The target is MLP-like protein 328 (MLP328) from Arabidopsis thaliana.

Target sequence: MATSGTYVTEVPLKGSAEKHYKRWRSENHLFPDAIGHHIQGVTIHDGEWDSHGAIKIWNYTCDGKPEVFKERREIDDENMAVTFRGLEGHVMEQLKVYDVIFQFIQKSPDDIICKITMIWEKQNDDMPEPSNYMKFVKSLAADMDDHVLKA

Starting nanobody, numbered sequentially along the chain: AVQLQASGGGFVQPGGSLRLSCAASGFTFSDYAMGWFRQAPGKEREFVSAISWSGDSTYYADSVKGRFTISRDNSKNTVYLQMNSLRAEDTATYYCAADEWITYDTPKEYDYWGQGTQVTVSS

Computed backbone of the complex, before any changes:
Amino acid sequence: MATSGTYVTEVPLKGSAEKHYKRWRSENHLFPDAIGHHIQGVTIHDGEWDSHGAIKIWNYTCDGKPEVFKERREIDDENMAVTFRGLEGHVMEQLKVYDVIFQFIQKSPDDIICKITMIWEKQNDDMPEPSNYMKFVKSLAADMDDHVLKA
Amino acid sequence: AVQLQASGGGFVQPGGSLRLSCAASGFTFSDYAMGWFRQAPGKEREFVSAISWSGDSTYYADSVKGRFTISRDNSKNTVYLQMNSLRAEDTATYYCAADEWITYDTPKEYDYWGQGTQVTVSS
Repeated sequence: MATSGTYVTEVPLKGSAEKHYKRWRSENHLFPDAIGHHIQGVTIHDGEWDSHGAIKIWNYTCDGKPEVFKERREIDDENMAVTFRGLEGHVMEQLKVYDVIFQFIQKSPDDIICKITMIWEKQNDDMPEPSNYMKFVKSLAADMDDHVLKA
Repeated sequence: AVQLQASGGGFVQPGGSLRLSCAASGFTFSDYAMGWFRQAPGKEREFVSAISWSGDSTYYADSVKGRFTISRDNSKNTVYLQMNSLRAEDTATYYCAADEWITYDTPKEYDYWGQGTQVTVSS
């Protein structure tokens, strides 16, 4: 019997929801320069940087361990949300479903919430829940904040 | 020491209403998501409702959607559950819990738990 669940949190950010959304939607090539201690590389496997349905490969460090992750993204411009659907990688050895949604919501002229939703299912009952990956993606959003403001 | 003190339970007839409160201390309440769970005798603890630290996102189990409303007052370090149109199947001990994020599809260990308050719906 597989165990599954959904995590939801909110990360307060500053500036423009549209600019933050654009960074996550279309500008992942800027991540290594901005937050290189988390993300060492992002490459296109299929499609373009800004394409709905593009497949990208991420090289990142989580809990001091270098990992690789391959995702197909879904773009929802109406809600300023991008979904990364897990295809392959270290995380997929633990999880058979790993989908992460980043939605950017303007609260006031200079205050934003990034709502992070993680939908997951374990490969089997012996695998841990993905709390470390949730902490990781929260930190990505928080640390990217200053670099979107400067752009 | 962290404390979550749930109150407001009691006996009520079907169709009635109750409002549960959970007062928190010992941590920064405004940094935490809050949840309500319930457990009937002989059953597993199940998710009822959750609210994000900001109060902007709320979630409900399908069985309570439209009848229960979660809210929070960060100035009073308190989360509430307004329970309307109560039914016999709502009879349970209701627990509040706090965690860094919401978990709602599968019950999971939250960082902090309250002792619970009894809700009994009977004619």

All structures and outcomes described here are computed predictions about the interface, and none has been measured.

The short version for the first candidate, A50T+D105S: likely no change in binding. The binder's Asp105, in the CDR3 loop, rests against the target's Gly5 and hydrogen-bonds to its Thr6. Serine gives up that bond and only grazes target Ser4, Gly5, Trp120 and Glu129. Position 50, in CDR2, makes no lasting contact as alanine or threonine. The aspartate's hydrogen bond therefore looks dispensable, and the starting sequence remains the working design.

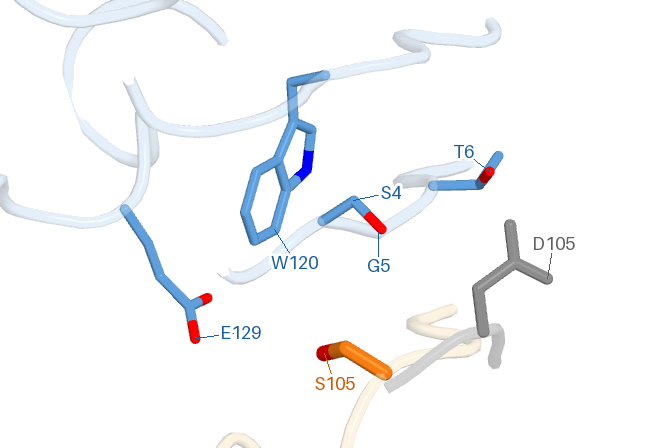
D105S beside target Ser4, Gly5, Thr6, Trp120 and Glu129, with the old side chain gray, the new one orange and target residues blue. Only one of the repeated predictions is pictured each time, with dashes for its possible hydrogen bonds; only those that persist from model to model count as bonds in the text.

If A33V+D105S is applied to the binder, predicted binding drops sharply. The complex cannot be modelled reliably, so there are no new contacts to read. Since Ser105 is tolerated in the previous candidate, suspicion falls on Val33 in CDR1. The original alanine has no steady contact with the target, but a branched side chain there might crowd the binder's own loops. Neither replacement is kept.

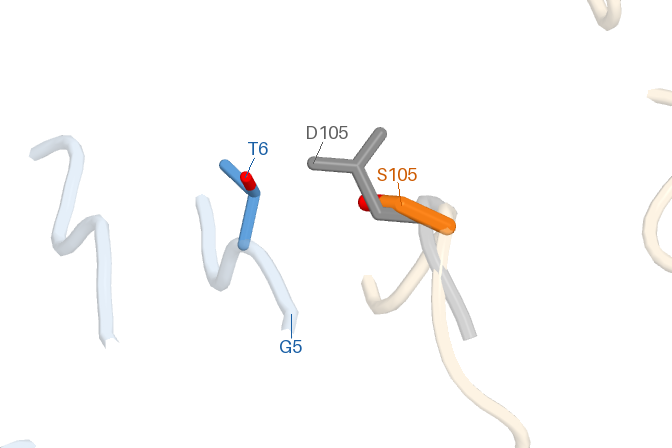
D105S with target Gly5 and Thr6.

Under D105G, the interface is predicted to become much stronger. Glycine loses the aspartate's hydrogen bond to target Thr6 and merely brushes target Ser4 and Gly5. Next door, however, binder Thr106 gains a backbone-to-backbone hydrogen bond with that Ser4, and binder Lys108 settles against target Tyr7. Glycine has no side chain and can adopt backbone angles that other residues find costly, which plausibly lets the loop fit better along the target's first strand. As the only replacement, it earns the credit, and Gly105 enters the working design.

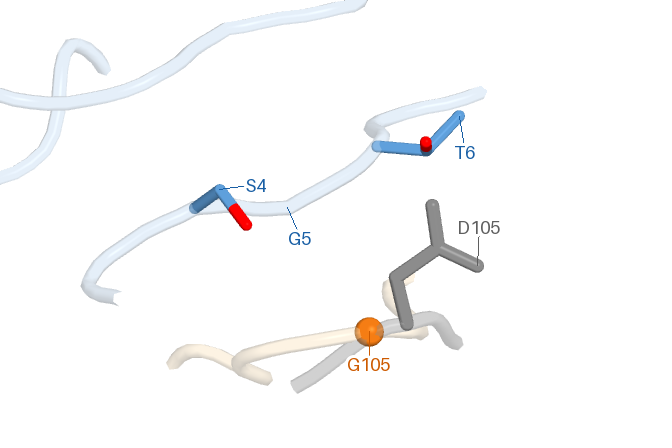
D105G with target Ser4, Gly5 and Thr6.

In the T103R+T106S candidate, the modelled interaction is preserved at about the same strength. Arg103 in CDR3 keeps the threonine's contact with target Tyr7 and reaches far enough to hydrogen-bond to target Ser131. Binder Ser106 bonds to target Glu129 in place of the bonds Thr106 makes to the target's Ser4 backbone. A salt bridge also appears between binder Glu100 and target Lys138, while some packing elsewhere is lost. Gains and losses seem to cancel, and the working design stays as it is.

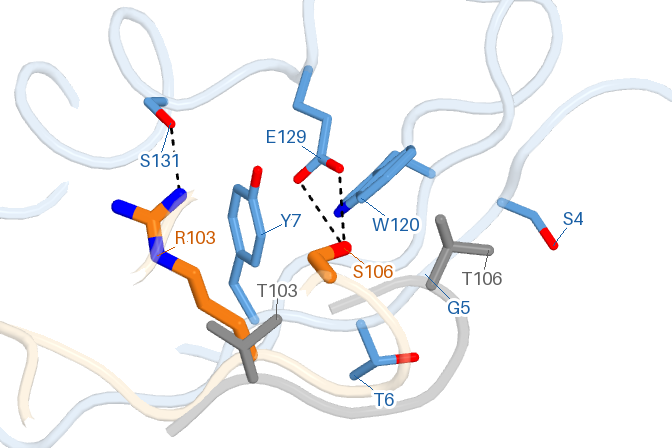
T103R+T106S with target residues including Ser4, Tyr7, Glu129 and Ser131.

The W101Y+G105S+T106S candidate, built from the working design, is predicted to be by far the weaker binder. No trustworthy placement on the target emerges. Trp101 in CDR3 ordinarily spreads its large ring across target Tyr7 and Thr9 on the strand and Ser131 and Met134 on a helix, a span tyrosine may cover poorly. But the helpful glycine disappears too, so the blame cannot be assigned to one position. All three replacements are dropped.

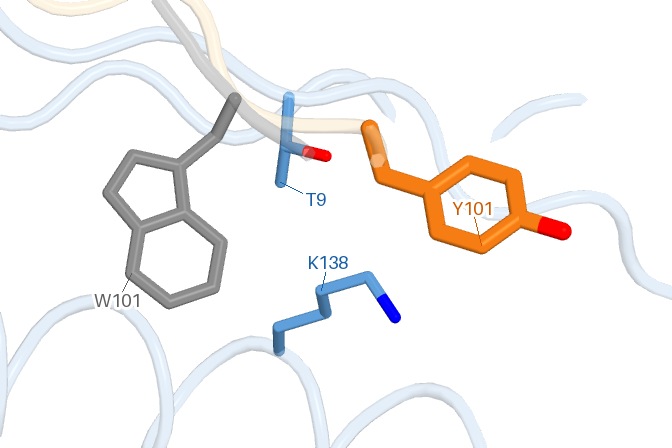
W101Y with target Thr9 and Lys138, the old binder laid onto the new pose.

The predicted affinity with D31Y+G105S trails that of the working design by a wide margin. Position 31, in CDR1, has no steady partner on the target before or after. Binder Ser105 lightly touches target Gly5 and Thr6, and the backbone-to-backbone bond between binder Thr106 and target Ser4, which arrived with glycine, is gone. This suggests that even a small side chain at 105 disturbs the loop, although Tyr31 may contribute. The working design is unchanged.

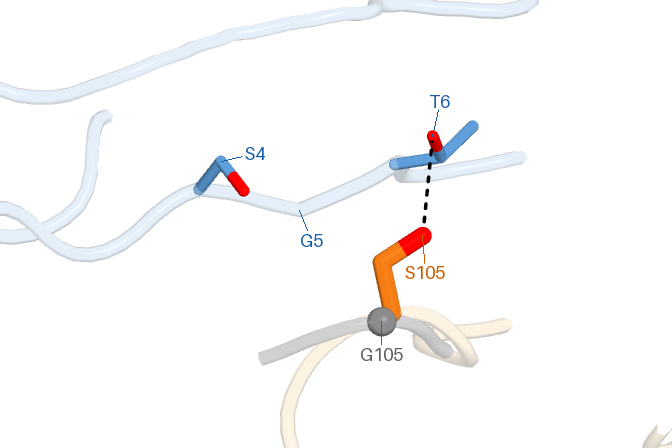
G105S with target Ser4, Gly5 and Thr6.

The short version for G105S+T106S: likely much worse binding. Binder Ser105 skims target Ser4 and Gly5 much as glycine does, but Ser106 has only a glancing contact with target Thr3 and Ser4, where threonine makes hydrogen bonds to the Ser4 backbone. T106S has already been tolerated alongside Arg103, whereas every candidate carrying G105S so far fares badly. Losing glycine is the likelier cause, and the pair is set aside.

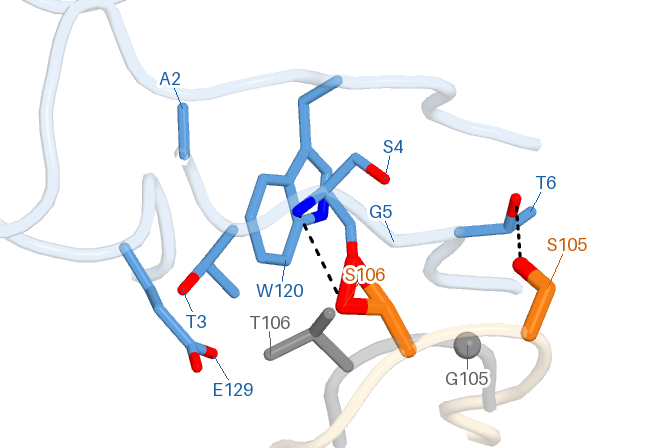
G105S+T106S with target residues including Thr3, Ser4, Gly5 and Glu129.

If T103R+Y104L+K108D is applied, binding is expected to go up. All three sit in CDR3. Arg103 lies against target Tyr7 as threonine does, and adds a hydrogen bond to it and a salt bridge to target Glu129. Leu104 keeps the tyrosine's backbone bond and packing with target Thr6 but lets go of target Val8, which binder Ile102 now covers. Asp108 loses the lysine's contact with target Tyr7, and binder Thr106 trades its bonds to target Ser4 for contact with Glu129.

Notice that the earlier Arg103 candidate lacks this salt bridge. Removing the nearby positive lysine may help arginine pair with the glutamate, though no candidate isolates that effect. All three replacements join the working design.

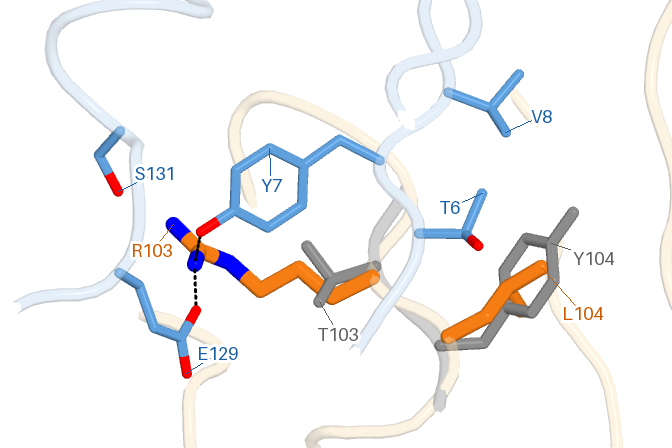
T103R+Y104L with target Thr6, Tyr7, Val8, Glu129 and Ser131.

Under P107Y, the computed interface becomes neither stronger nor weaker. This CDR3 position has no persistent target contact as proline or tyrosine. Small shifts occur elsewhere: binder Thr106 gains a hydrogen bond to target Glu129, for example, while binder Arg103 loses its bond to target Tyr7. The loop apparently does not depend on proline's rigidity, but with no clear gain the working design keeps Pro107.

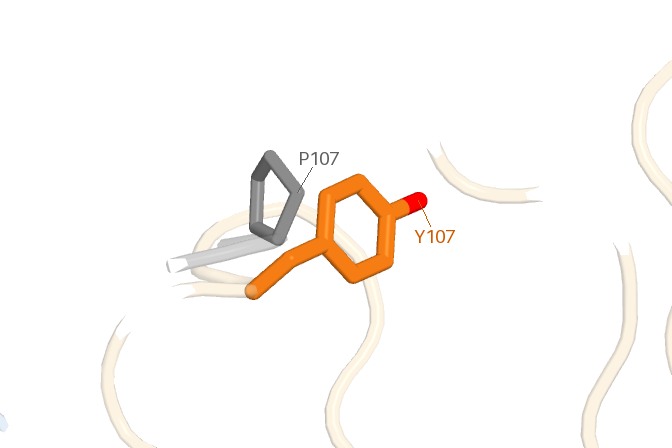
P107Y, with no target residue close enough to be drawn.

In the S30D+S57T+T106S+E109Q candidate, the predicted interaction holds about level. Position 30, in CDR1, makes no steady contact either way, and Thr57 in CDR2 retains the serine's hydrogen bond to target Glu10. Binder Ser106 exchanges the threonine's packing against target Trp120 and Glu129 for a hydrogen bond to the latter. Gln109 removes a binder negative charge near that same glutamate, but binder Asp108 now lies close to it, perhaps offsetting the relief. None of the four is carried forward.

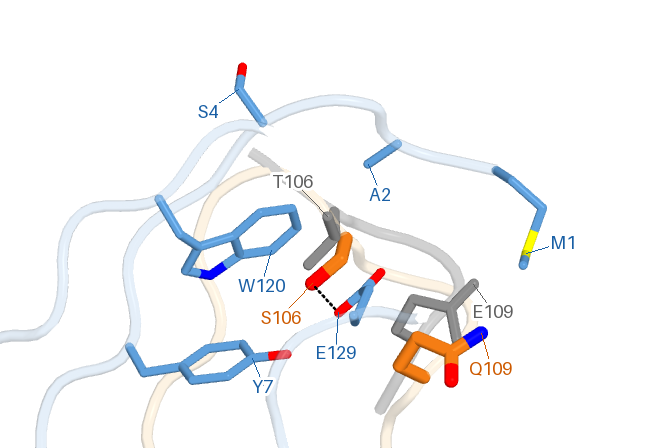
T106S+E109Q with target residues including Tyr7, Trp120 and Glu129.

Built from the working design, D31E+S57Y+L104Y is predicted to be the weaker binder. Tyr57 lays its ring against target Glu10, Ile113 and Lys115, but forfeits the serine's hydrogen bond to Glu10, and binder Trp53 loses touch with target Ile113. Binder Tyr104 holds target Thr6 just as leucine does, and position 31 still has no steady contact. A small hydroxyl at 57 may suit the charged glutamate better than a bulky ring, though the other replacements cannot be excluded. The working design stands.

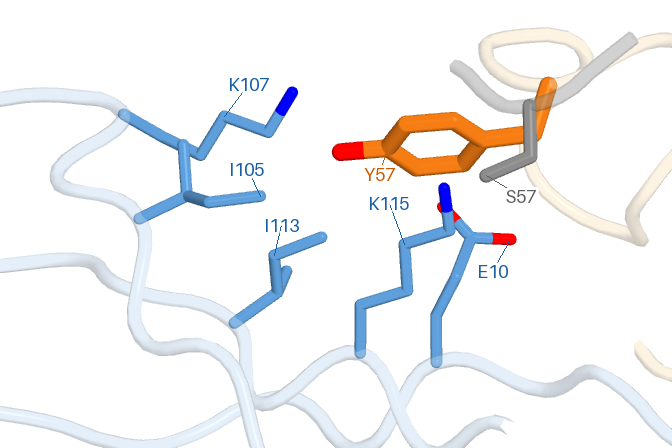
S57Y with target Glu10, Ile105, Lys107, Ile113 and Lys115.

The predicted affinity conferred by D31E+T106S+P107Y exceeds that of the working design. Binder Thr106 rests against target Trp120 and Glu129; serine keeps the tryptophan contact and donates a hydrogen bond to the glutamate. Neither Glu31 nor Tyr107 of the binder engages the target steadily. It is tempting to credit the serine, but each of these replacements has already appeared in a candidate that brings no improvement. The benefit may depend on the combination, which the contacts only partly explain. All three enter the working design.

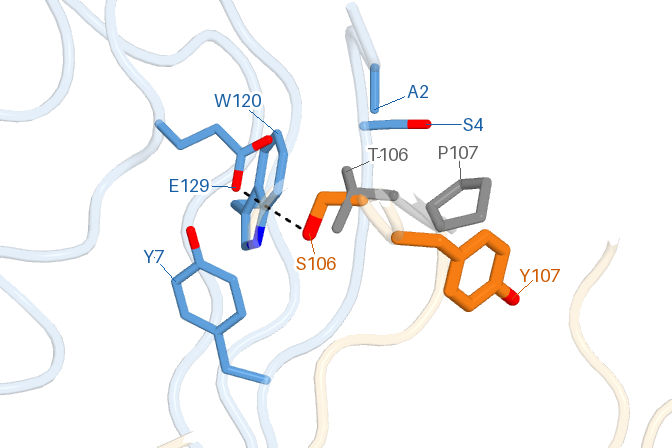
T106S+P107Y with target Ala2, Ser4, Tyr7, Trp120 and Glu129.

The short version for S57T+Y107L+Y110F: likely worse binding. Binder Thr57 still bonds to target Glu10, and CDR3 positions 107 and 110 lack stable target contacts before and after. The losses appear at their neighbours: binder Arg103 gives up its salt bridge to target Glu129, and binder Ser106 parts from target Trp120. One or both tyrosines may thus support the loop's shape indirectly. The candidate is discarded.

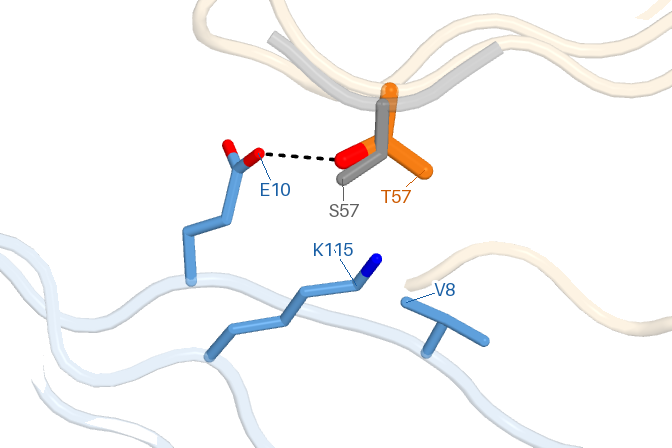
S57T with target Val8, Glu10 and Lys115.

If W53H+W101F is applied, binding is predicted to go down. Trp53 in CDR2 hydrogen-bonds to the backbone of target Glu10 and covers that residue and Pro12, whereas histidine only meets target Thr9. Binder Phe101 retains much of the tryptophan's footprint but no longer reaches target Lys135 and Lys138. The binder's Ser57 also loses its bond to target Glu10, and its Arg103 the salt bridge. Smaller rings probably fill these surfaces less well, though their separate costs are unknown. Both tryptophans stay.

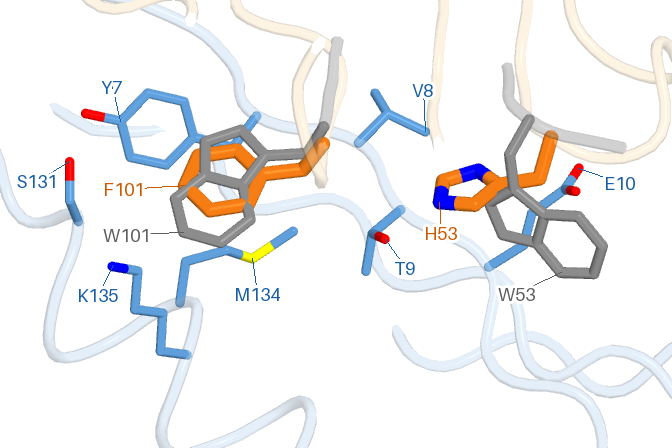
W53H+W101F with target residues including Tyr7, Thr9, Glu10, Met134 and Lys135.

Under S54T+S57T+Y107P, the modelled interface becomes slightly weaker. Both CDR2 threonines keep the serines' hydrogen bonds to target Glu10, and Thr54 adds some packing against it. Binder Pro107, like the tyrosine, has no steady target contact. The contacts do not explain the small decline, although it is compatible with an indirect role for Tyr107. The working design is retained.

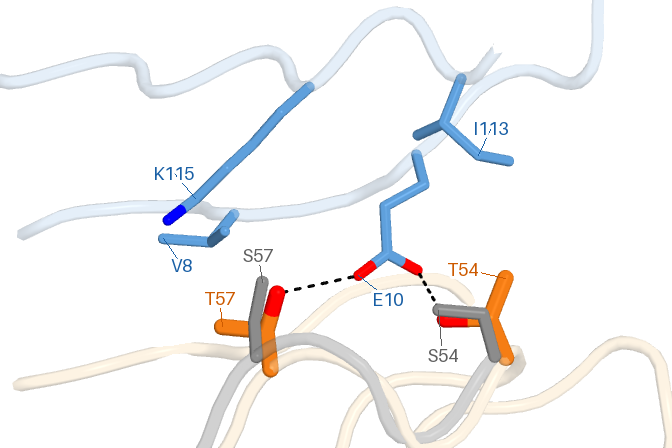
S54T+S57T with target Val8, Glu10, Ile113 and Lys115.

The best design overall carries D31E+T103R+Y104L+D105G+T106S+P107Y+K108D. Its interface is confidently modelled, and it is predicted to bind far better than the starting nanobody.

Final sequence: AVQLQASGGGFVQPGGSLRLSCAASGFTFSEYAMGWFRQAPGKEREFVSAISWSGDSTYYADSVKGRFTISRDNSKNTVYLQMNSLRAEDTATYYCAADEWIRLGSYDEYDYWGQGTQVTVSS

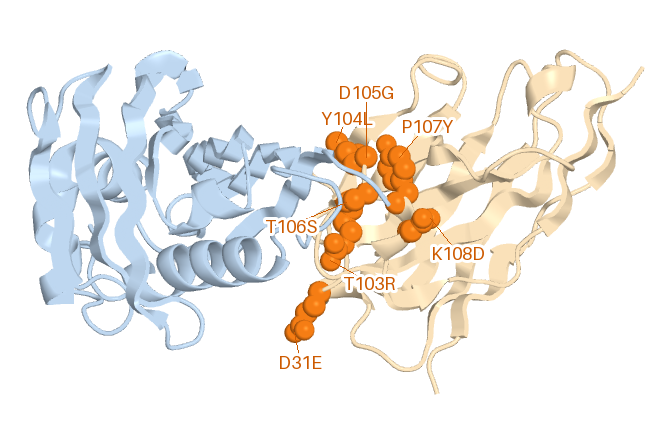
The whole final complex, with the target pale blue, the binder pale orange and the side chains that differ from the start as orange spheres.

Against MLP328, the predictions favor a CDR3 that runs along the target's first strand, with binder Ile102 and Leu104 bonding backbone to backbone with target Val8 and Thr6. Glycine at binder position 105 gives the clearest single gain. Around it, they favor a large aromatic at 101 to span strand and helix, arginine at 103 to engage target Tyr7 and Glu129, and a small hydroxyl at 106 beside target Trp120 and Glu129. The gains with Arg103 and Ser106 appear only in combination, the former with Leu104 and Asp108, the latter with Glu31 and Tyr107.

In CDR2, the predictions favor tryptophan at 53 and small hydroxyl side chains at 52, 54 and 57 around target Glu10. They argue against serine or aspartate at binder position 105 and, less certainly because the replacements come in groups, against shrinking the two tryptophans, placing a bulky ring at 57 or valine at 33, and removing the tyrosines at 107 and 110 from the finished loop.